Mutating a minibinder against the P4 primase Toprim domain

The target is the Toprim domain of the putative P4-specific DNA primase from Enterobacteria phage P4, and the binder is an 81-residue miniprotein. Every structure and every effect on binding described here is computed, not measured.

Target sequence: KRLWIAEGYATALTVHHLTGETVMVALSSVNLLSLASLARQKHPACQIVLAADRDLSGDGQKKAAAAADACEGVVALPPVFGDWNDAFT

Starting design: SSNFPKFSELGQVVLEKSDKEGPQITVYIKPKPENLEKSKKILKGRSNAEIEENSITVILKGDSLEEVMQKVVKVIEELLQ

Structure prediction before any mutation:
């Protein structure tokens, strides 16, 4: 149904705690595009949501948008600047 | 980016956390070439492992995600011995 992608382990824990939903995260040198591709491969029918960082430069948002585009997913941003862990812990 | 040096030493490791049928972590592993055949040997015959030519999927379950994560760490350590 819905699957989240987190860029880091702390974000993954926070997103899973907040939503109770399935989350994928890399624990090694796997870039976000590769992770998004794997997520779509393993979950062809899910809505895929990238839990992106919200930073002033926009770099986190841009990286997540590219990954979302590659996996036909969408981006979600935390309500404040920082990552999802910063916002909710 | 890597949370643990041993995970990167093994290869590419992705976790999928789910609670749909109780606490579960699915581990998607693409071992480095030097670790691939050893990893296959260690996991051969285990009902919770699916072994492909260049990748391995391991499903781990338990009573809490914290407990299951400890099992993940143990499996990764086993593959590196």
């Amino acid at each position: 149904k819905r699957l989240w992608i987190a860029e880091g382990y702390a974000t993954a824990l926070t997103v899973h705690h907040l939503t109770g939903e399935t989350v994928m995260v890399a624990l090694s040198s796997v870039n976000l595009l590769s992770l998004a591709s794997l997520a779509r491969q393993k979950h062809p029918a899910c809505q895929i949501v990238l839990a992106a960082d919200r930073d002033l430069s926009g770099d986190g948002q841009k990286k997540a948008a590219a990954a979302a585009d590659a996996c036909e997913g969408v981006v979600a941003l935390p309500p404040v600047f920082g990552d999802w862990n910063d916002a909710f812990t | 980016s890597s949370n643990f040096p041993k995970f990167s030493e093994l290869g590419q490791v992705v976790l999928e956390k789910s609670d749909k049928e109780g606490p579960q972590i699915t581990v998607y592993i693409k071992p480095k070439p030097e670790n691939l055949e050893k990893s296959k040997k260690i996991l051969k015959g285990r009902s919770n492992a699916e072994i492909e030519e260049n990748s391995i999927t391991v499903i781990l379950k338990g009573d809490s995600l914290e407990e299951v994560m400890q099992k993940v760490v143990k499996v990764i350590e086993e593959l590196l011995q």

The binder's first strand runs along the target, with Val13, Leu15 and Lys17 making backbone hydrogen bonds to target Leu27, Val25 and Val23, respectively. Binder Tyr28, on the second strand, rests against target Met24, Leu38 and Lys42, while Leu65 and Met69, on the third helix, meet target His16 and Tyr9. Each step mutates the binder and is compared with the current lead, initially this design.

Step 1 changes serine 1 to glutamine, and predicted binding stays about the same. The loop serine only grazes target Leu27, and glutamine merely brushes Leu27 and Tyr9. Serine stays.

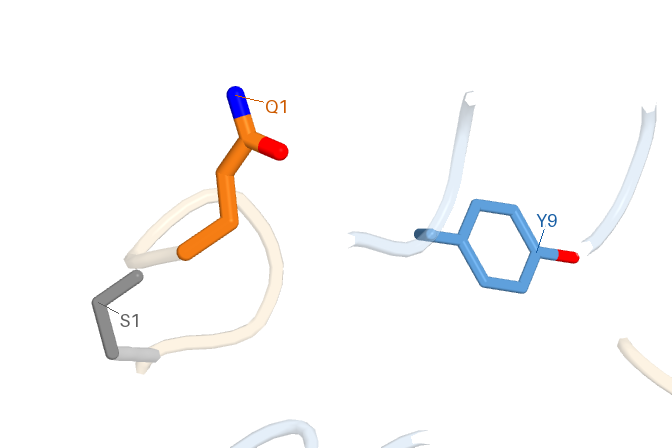
Serine 1 (gray) to glutamine (orange) near target Tyr9 (blue), with the old binder overlaid on the new pose. Dashes in these pictures mark polar contacts in a single prediction; some don't hold up in repeat predictions, and the text doesn't count them.

Step 2, serine 2 to histidine, is predicted to be tolerated without benefit. This loop residue trades a hydrogen bond to the backbone of target Leu27 for contact with Tyr9, while binder Lys17 leaves target Tyr9 and Leu13 to hydrogen-bond with His16. Gains and losses may cancel, and the mutation is dropped.

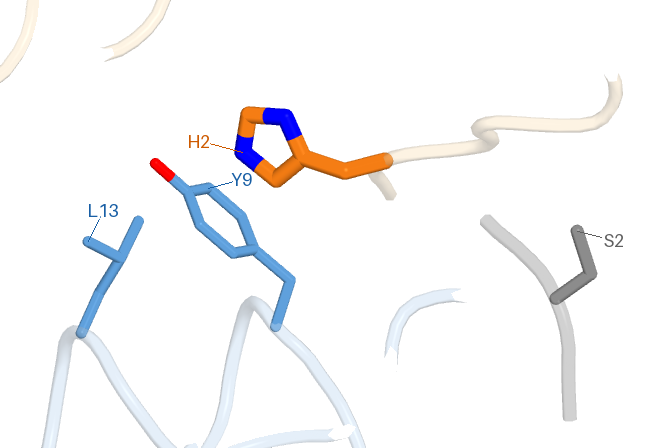
Serine 2 to histidine, overlaid in the new pose, with target Tyr9 and Leu13.

Step 3 takes valine 14 to leucine, which comes out far behind in the prediction. Valine, on the first strand, nestles among target Ala26, Val30, Leu35 and Leu38. The leucine variant cannot be placed reliably on the target, so it offers no contacts to explain the loss. Valine is retained.

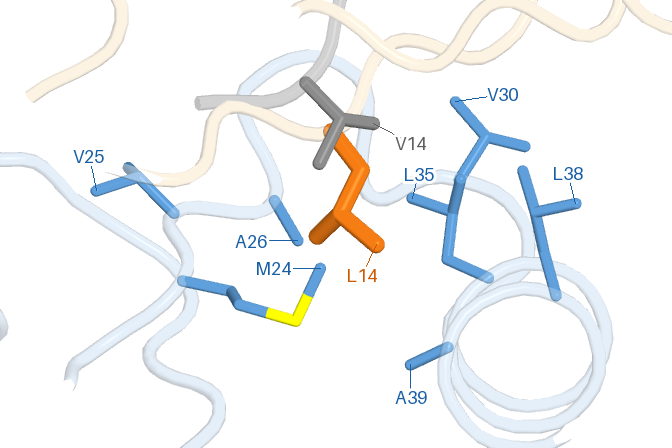
Valine 14 to leucine among target Ala26, Val30, Leu35 and Leu38.

In step 4, serine 2 to tyrosine is expected to enhance affinity. In place of serine's hydrogen bond to target Leu27, the ring lies against Tyr9, Ala10 and Leu13 on a target helix. Binder Phe4 also gains contact with target Tyr9. Covering more of this largely nonpolar surface than serine or histidine does may be what helps in this setting. The Tyr2 variant becomes the current lead.

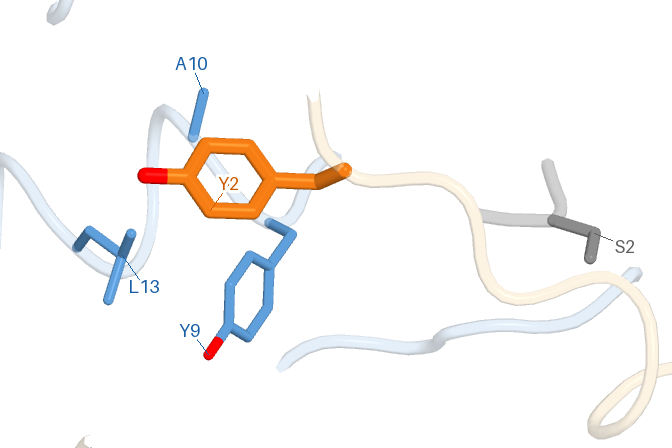
Serine 2 to tyrosine, overlaid in the new pose, with target Tyr9, Ala10 and Leu13.

Step 5 mutates aspartate 19 to threonine and is predicted to strengthen binding. In the current lead this loop aspartate hardly reaches target His16, whereas threonine sits against it. Binder Lys17 meanwhile loses contact with target Leu13. The benefit may come from removing a charged group that is costly to shield from water, as much as from the closer fit. Thr19 is carried forward with Tyr2.

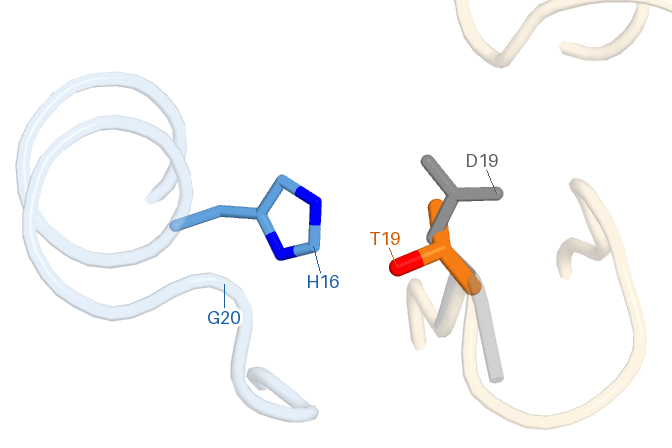
Aspartate 19 to threonine beside target His16 and Gly20.

Step 6, lysine 17 to isoleucine, comes out ahead in the prediction. This strand position keeps its backbone bond to target Val23 and its contact with Tyr9, gives up a hydrogen bond to Tyr9, and now touches His16 and Val25. A branched hydrophobic side chain plausibly suits both the strand and this patch better than a flexible, charged one.

The rest of the strand adjusts too. Binder Leu15 gains target Tyr9 and Val25, and binder Val14 gains target Asn31. Binder Gly11 and Val13 lose their backbone bonds to target Ser28 and Leu27, respectively, and binder Gln12 leaves target Val30. Ile17 joins the current lead.

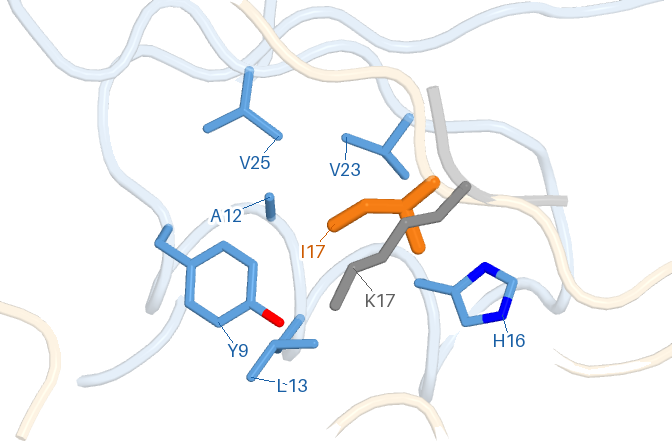
Lysine 17 to isoleucine with target Tyr9, His16, Val23 and Val25.

Step 7 repeats valine 14 to leucine, with essentially no change in predicted binding. Both side chains touch target Ala26, Asn31 and Leu35. The position has partly different neighbors than in step 3, so the adjusted strand may now leave room for leucine. The cost of a mutation can depend on the design around it. Val14 stays.

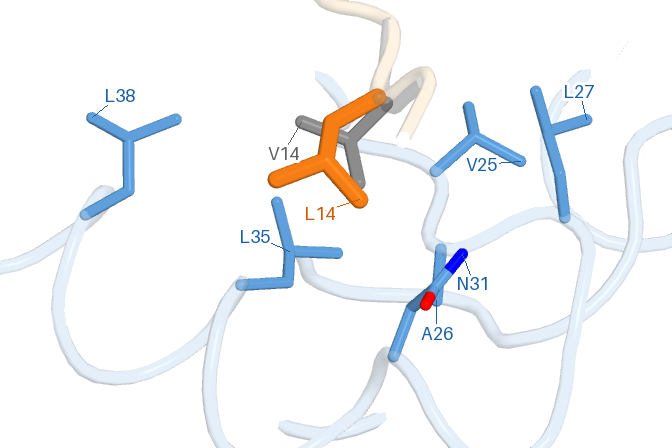
Valine 14 to leucine with target Ala26, Asn31 and Leu35.

Step 8 turns tyrosine 2 to histidine and comes out level in the prediction. Histidine keeps contact with target Ala10 but not Tyr9 or Leu13. Tyrosine's broader coverage may matter less with Ile17 and Thr19 present, but the current lead keeps it.

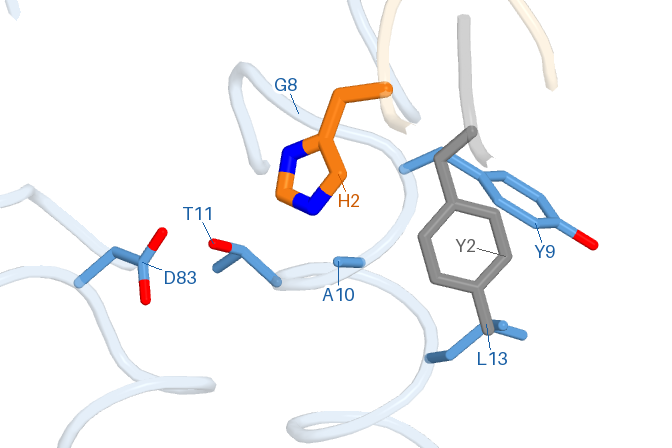
Tyrosine 2 to histidine near target Tyr9, Ala10 and Leu13.

In step 9, valine 13 to asparagine is predicted to be tolerated. Either strand residue only skims target Ala26, Leu27 and Asn31, which may be why polarity matters little here. Binder Tyr2 and Phe4 lose some contact with the target helix at no evident cost. With nothing gained, valine remains.

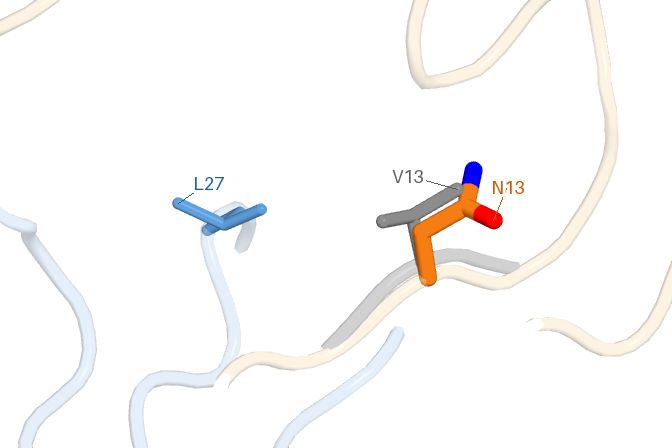
Valine 13 to asparagine beside target Leu27.

Step 10, serine 18 to histidine, leaves expected affinity about where it is. Serine, at the end of the first strand, lies just within reach of target His16 and Thr22. Histidine settles against Thr22, and binder Gln12 gains a hydrogen bond to target Asn31. The added contacts bring no clear advantage, and the mutation is set aside.

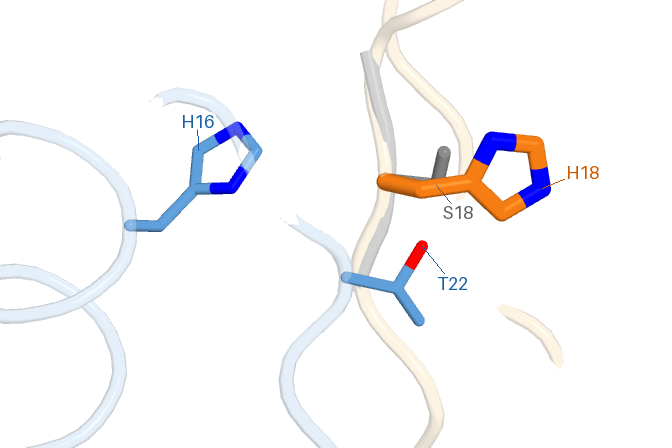
Serine 18 to histidine with target His16 and Thr22.

Step 11 changes leucine 15 to tryptophan, which is predicted to weaken binding. Both residues touch target Tyr9, Val25 and Leu27 and hold the backbone bond to Val25, so the contacts alone do not explain the loss. The large, rigid ring may fit this mid-strand site less comfortably. Leucine stays.

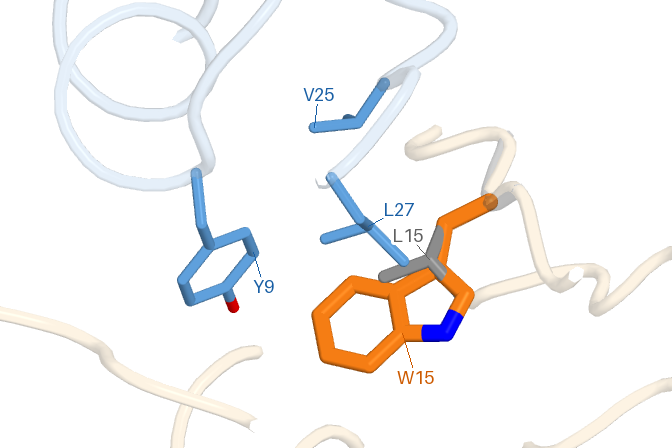
Leucine 15 to tryptophan among target Tyr9, Val25 and Leu27.

With phenylalanine 4 to tyrosine in step 12, the prediction scarcely moves. The loop phenylalanine leans on target Tyr9 and Leu27, whereas tyrosine finds no lasting contact, and binder Tyr2 loses target Ala10 and Leu13. These loop contacts appear dispensable here. The current lead is unchanged.

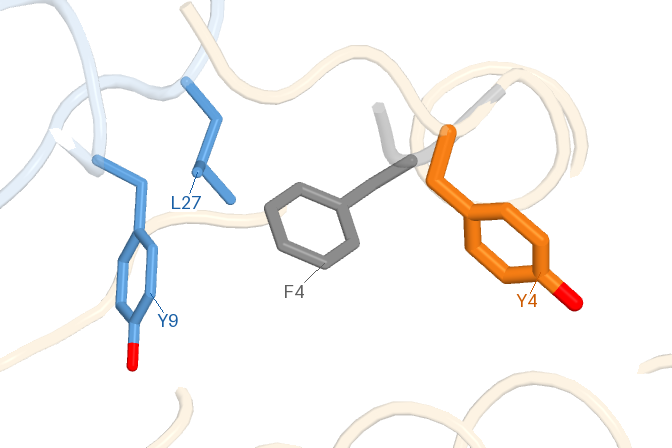
Phenylalanine 4 to tyrosine near target Tyr9 and Leu27.

Step 13, glutamate 16 to isoleucine, is predicted to be tolerated but no better. From the first strand, glutamate touches target Thr22 and Met24 and hydrogen-bonds to His43. Isoleucine keeps only Met24, while neighboring binder residues both gain and lose contacts. The bond to His43 seems not to be essential, though Glu16 is retained.

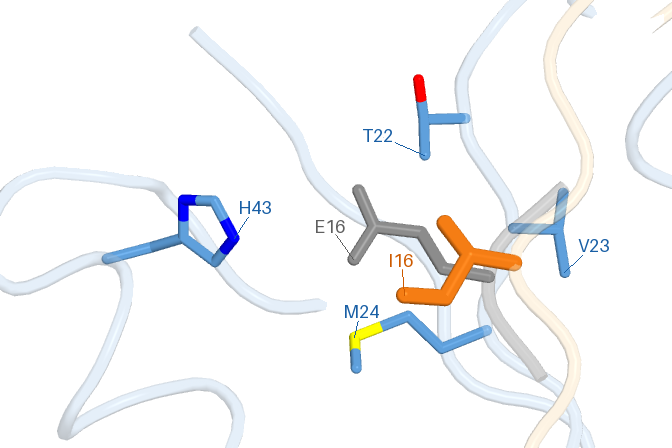
Glutamate 16 to isoleucine with target Thr22, Met24 and His43.

Step 14 takes tyrosine 2 to glutamate, and predicted binding holds steady. Glutamate loses target Leu13 but touches Gly8, Tyr9 and Ala10, hydrogen-bonding to the backbone of Tyr9 and Ala10. Binder Leu65 picks up target Leu13. A carboxylate suits the free backbone amides at the start of a helix, which may make up for the lost ring. Tyr2 stays.

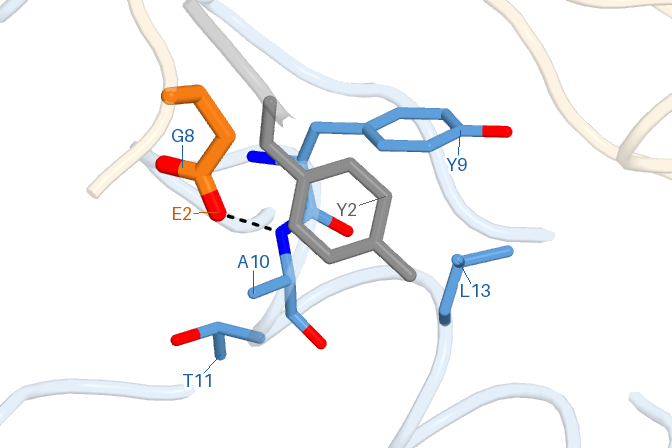
Tyrosine 2 to glutamate with target Gly8, Tyr9, Ala10 and Leu13.

In step 15, threonine 19 to leucine comes out even in the prediction. Threonine by now both touches and hydrogen-bonds to target His16. Leucine hardly meets that residue, though binder Leu65 gains contact with it and binder Ser18 with target Thr22. This fits the idea that losing aspartate matters more than any particular threonine contact. Thr19 is kept.

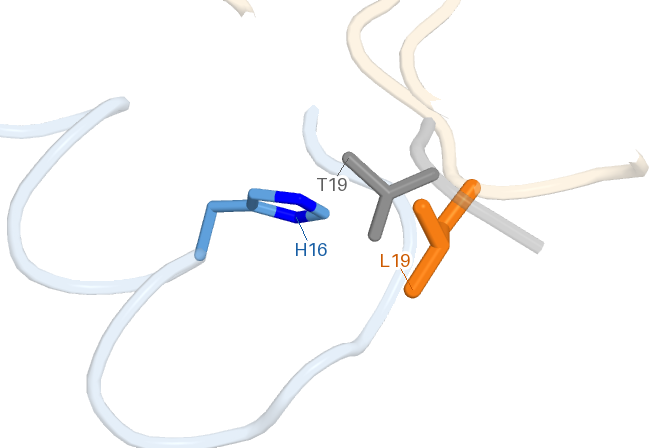
Threonine 19 to leucine beside target His16.

Step 16, glutamate 16 to tyrosine, is expected to reduce affinity. Tyrosine preserves contact with target Thr22 and Met24, and both rests on and hydrogen-bonds to His43. Elsewhere, binder Tyr2 loses target Tyr9 and Leu13 and binder Val14 loses target Ala26, while binder Ser1 and Gln12 gain contacts. The bulky ring may shift the binder, but similar losses are harmless in other steps, so the cause is uncertain. The mutation is dropped.

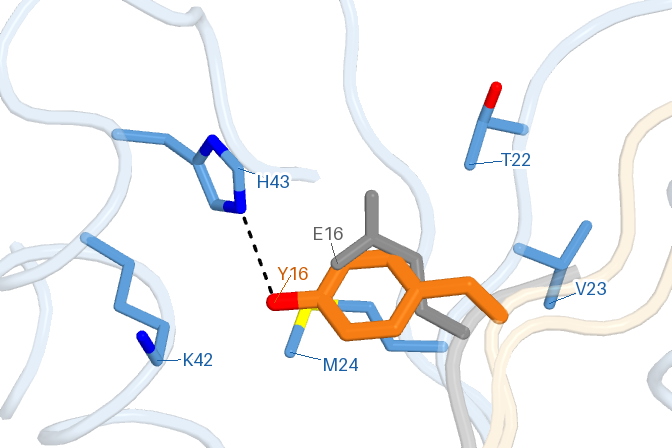
Glutamate 16 to tyrosine with target Thr22, Met24, Lys42 and His43.

The best design is the one from step 6, combining serine 2 to tyrosine, aspartate 19 to threonine and lysine 17 to isoleucine. It comes out far ahead of the start in the prediction, and its interface is modelled with confidence.

Final design: SYNFPKFSELGQVVLEISTKEGPQITVYIKPKPENLEKSKKILKGRSNAEIEENSITVILKGDSLEEVMQKVVKVIEELLQ

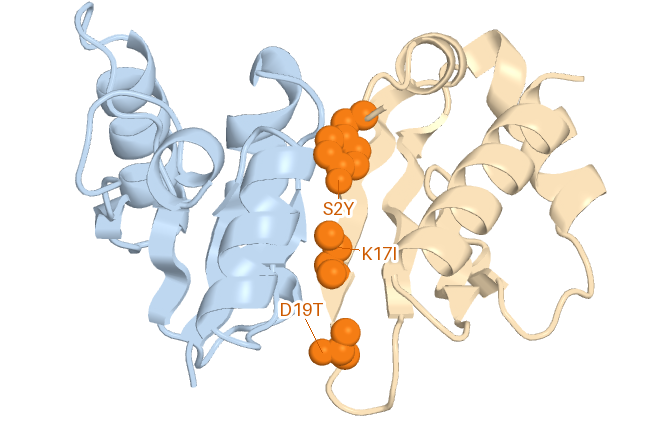
The whole final complex, with the target pale blue, the binder pale orange, and binder Tyr2, Ile17 and Thr19 as orange spheres.

For this target, the predictions favor a binder strand that pairs with the backbone of target Val23 and Val25 and presents medium-sized hydrophobic side chains. Binder Leu15 and Ile17 together cover target Tyr9, His16, Val25 and Leu27, while binder Val14 faces target Ala26, Asn31 and Leu35. Binder Phe7, Tyr28 and Met69 add supporting contacts whose importance is untested.

At the edges, the predictions favor an uncharged residue at binder position 19, near target His16, and tyrosine at position 2, against the helix carrying target Tyr9. Histidine or glutamate serves about as well at position 2 once Ile17 and Thr19 are present. Binder positions 1, 4, 13 and 18 accept the mutations tried without benefit. The predictions disfavor tryptophan at 15, tyrosine at 16, lysine at 17 and aspartate at 19, and leucine at 14 is a risk that depends on the surrounding design.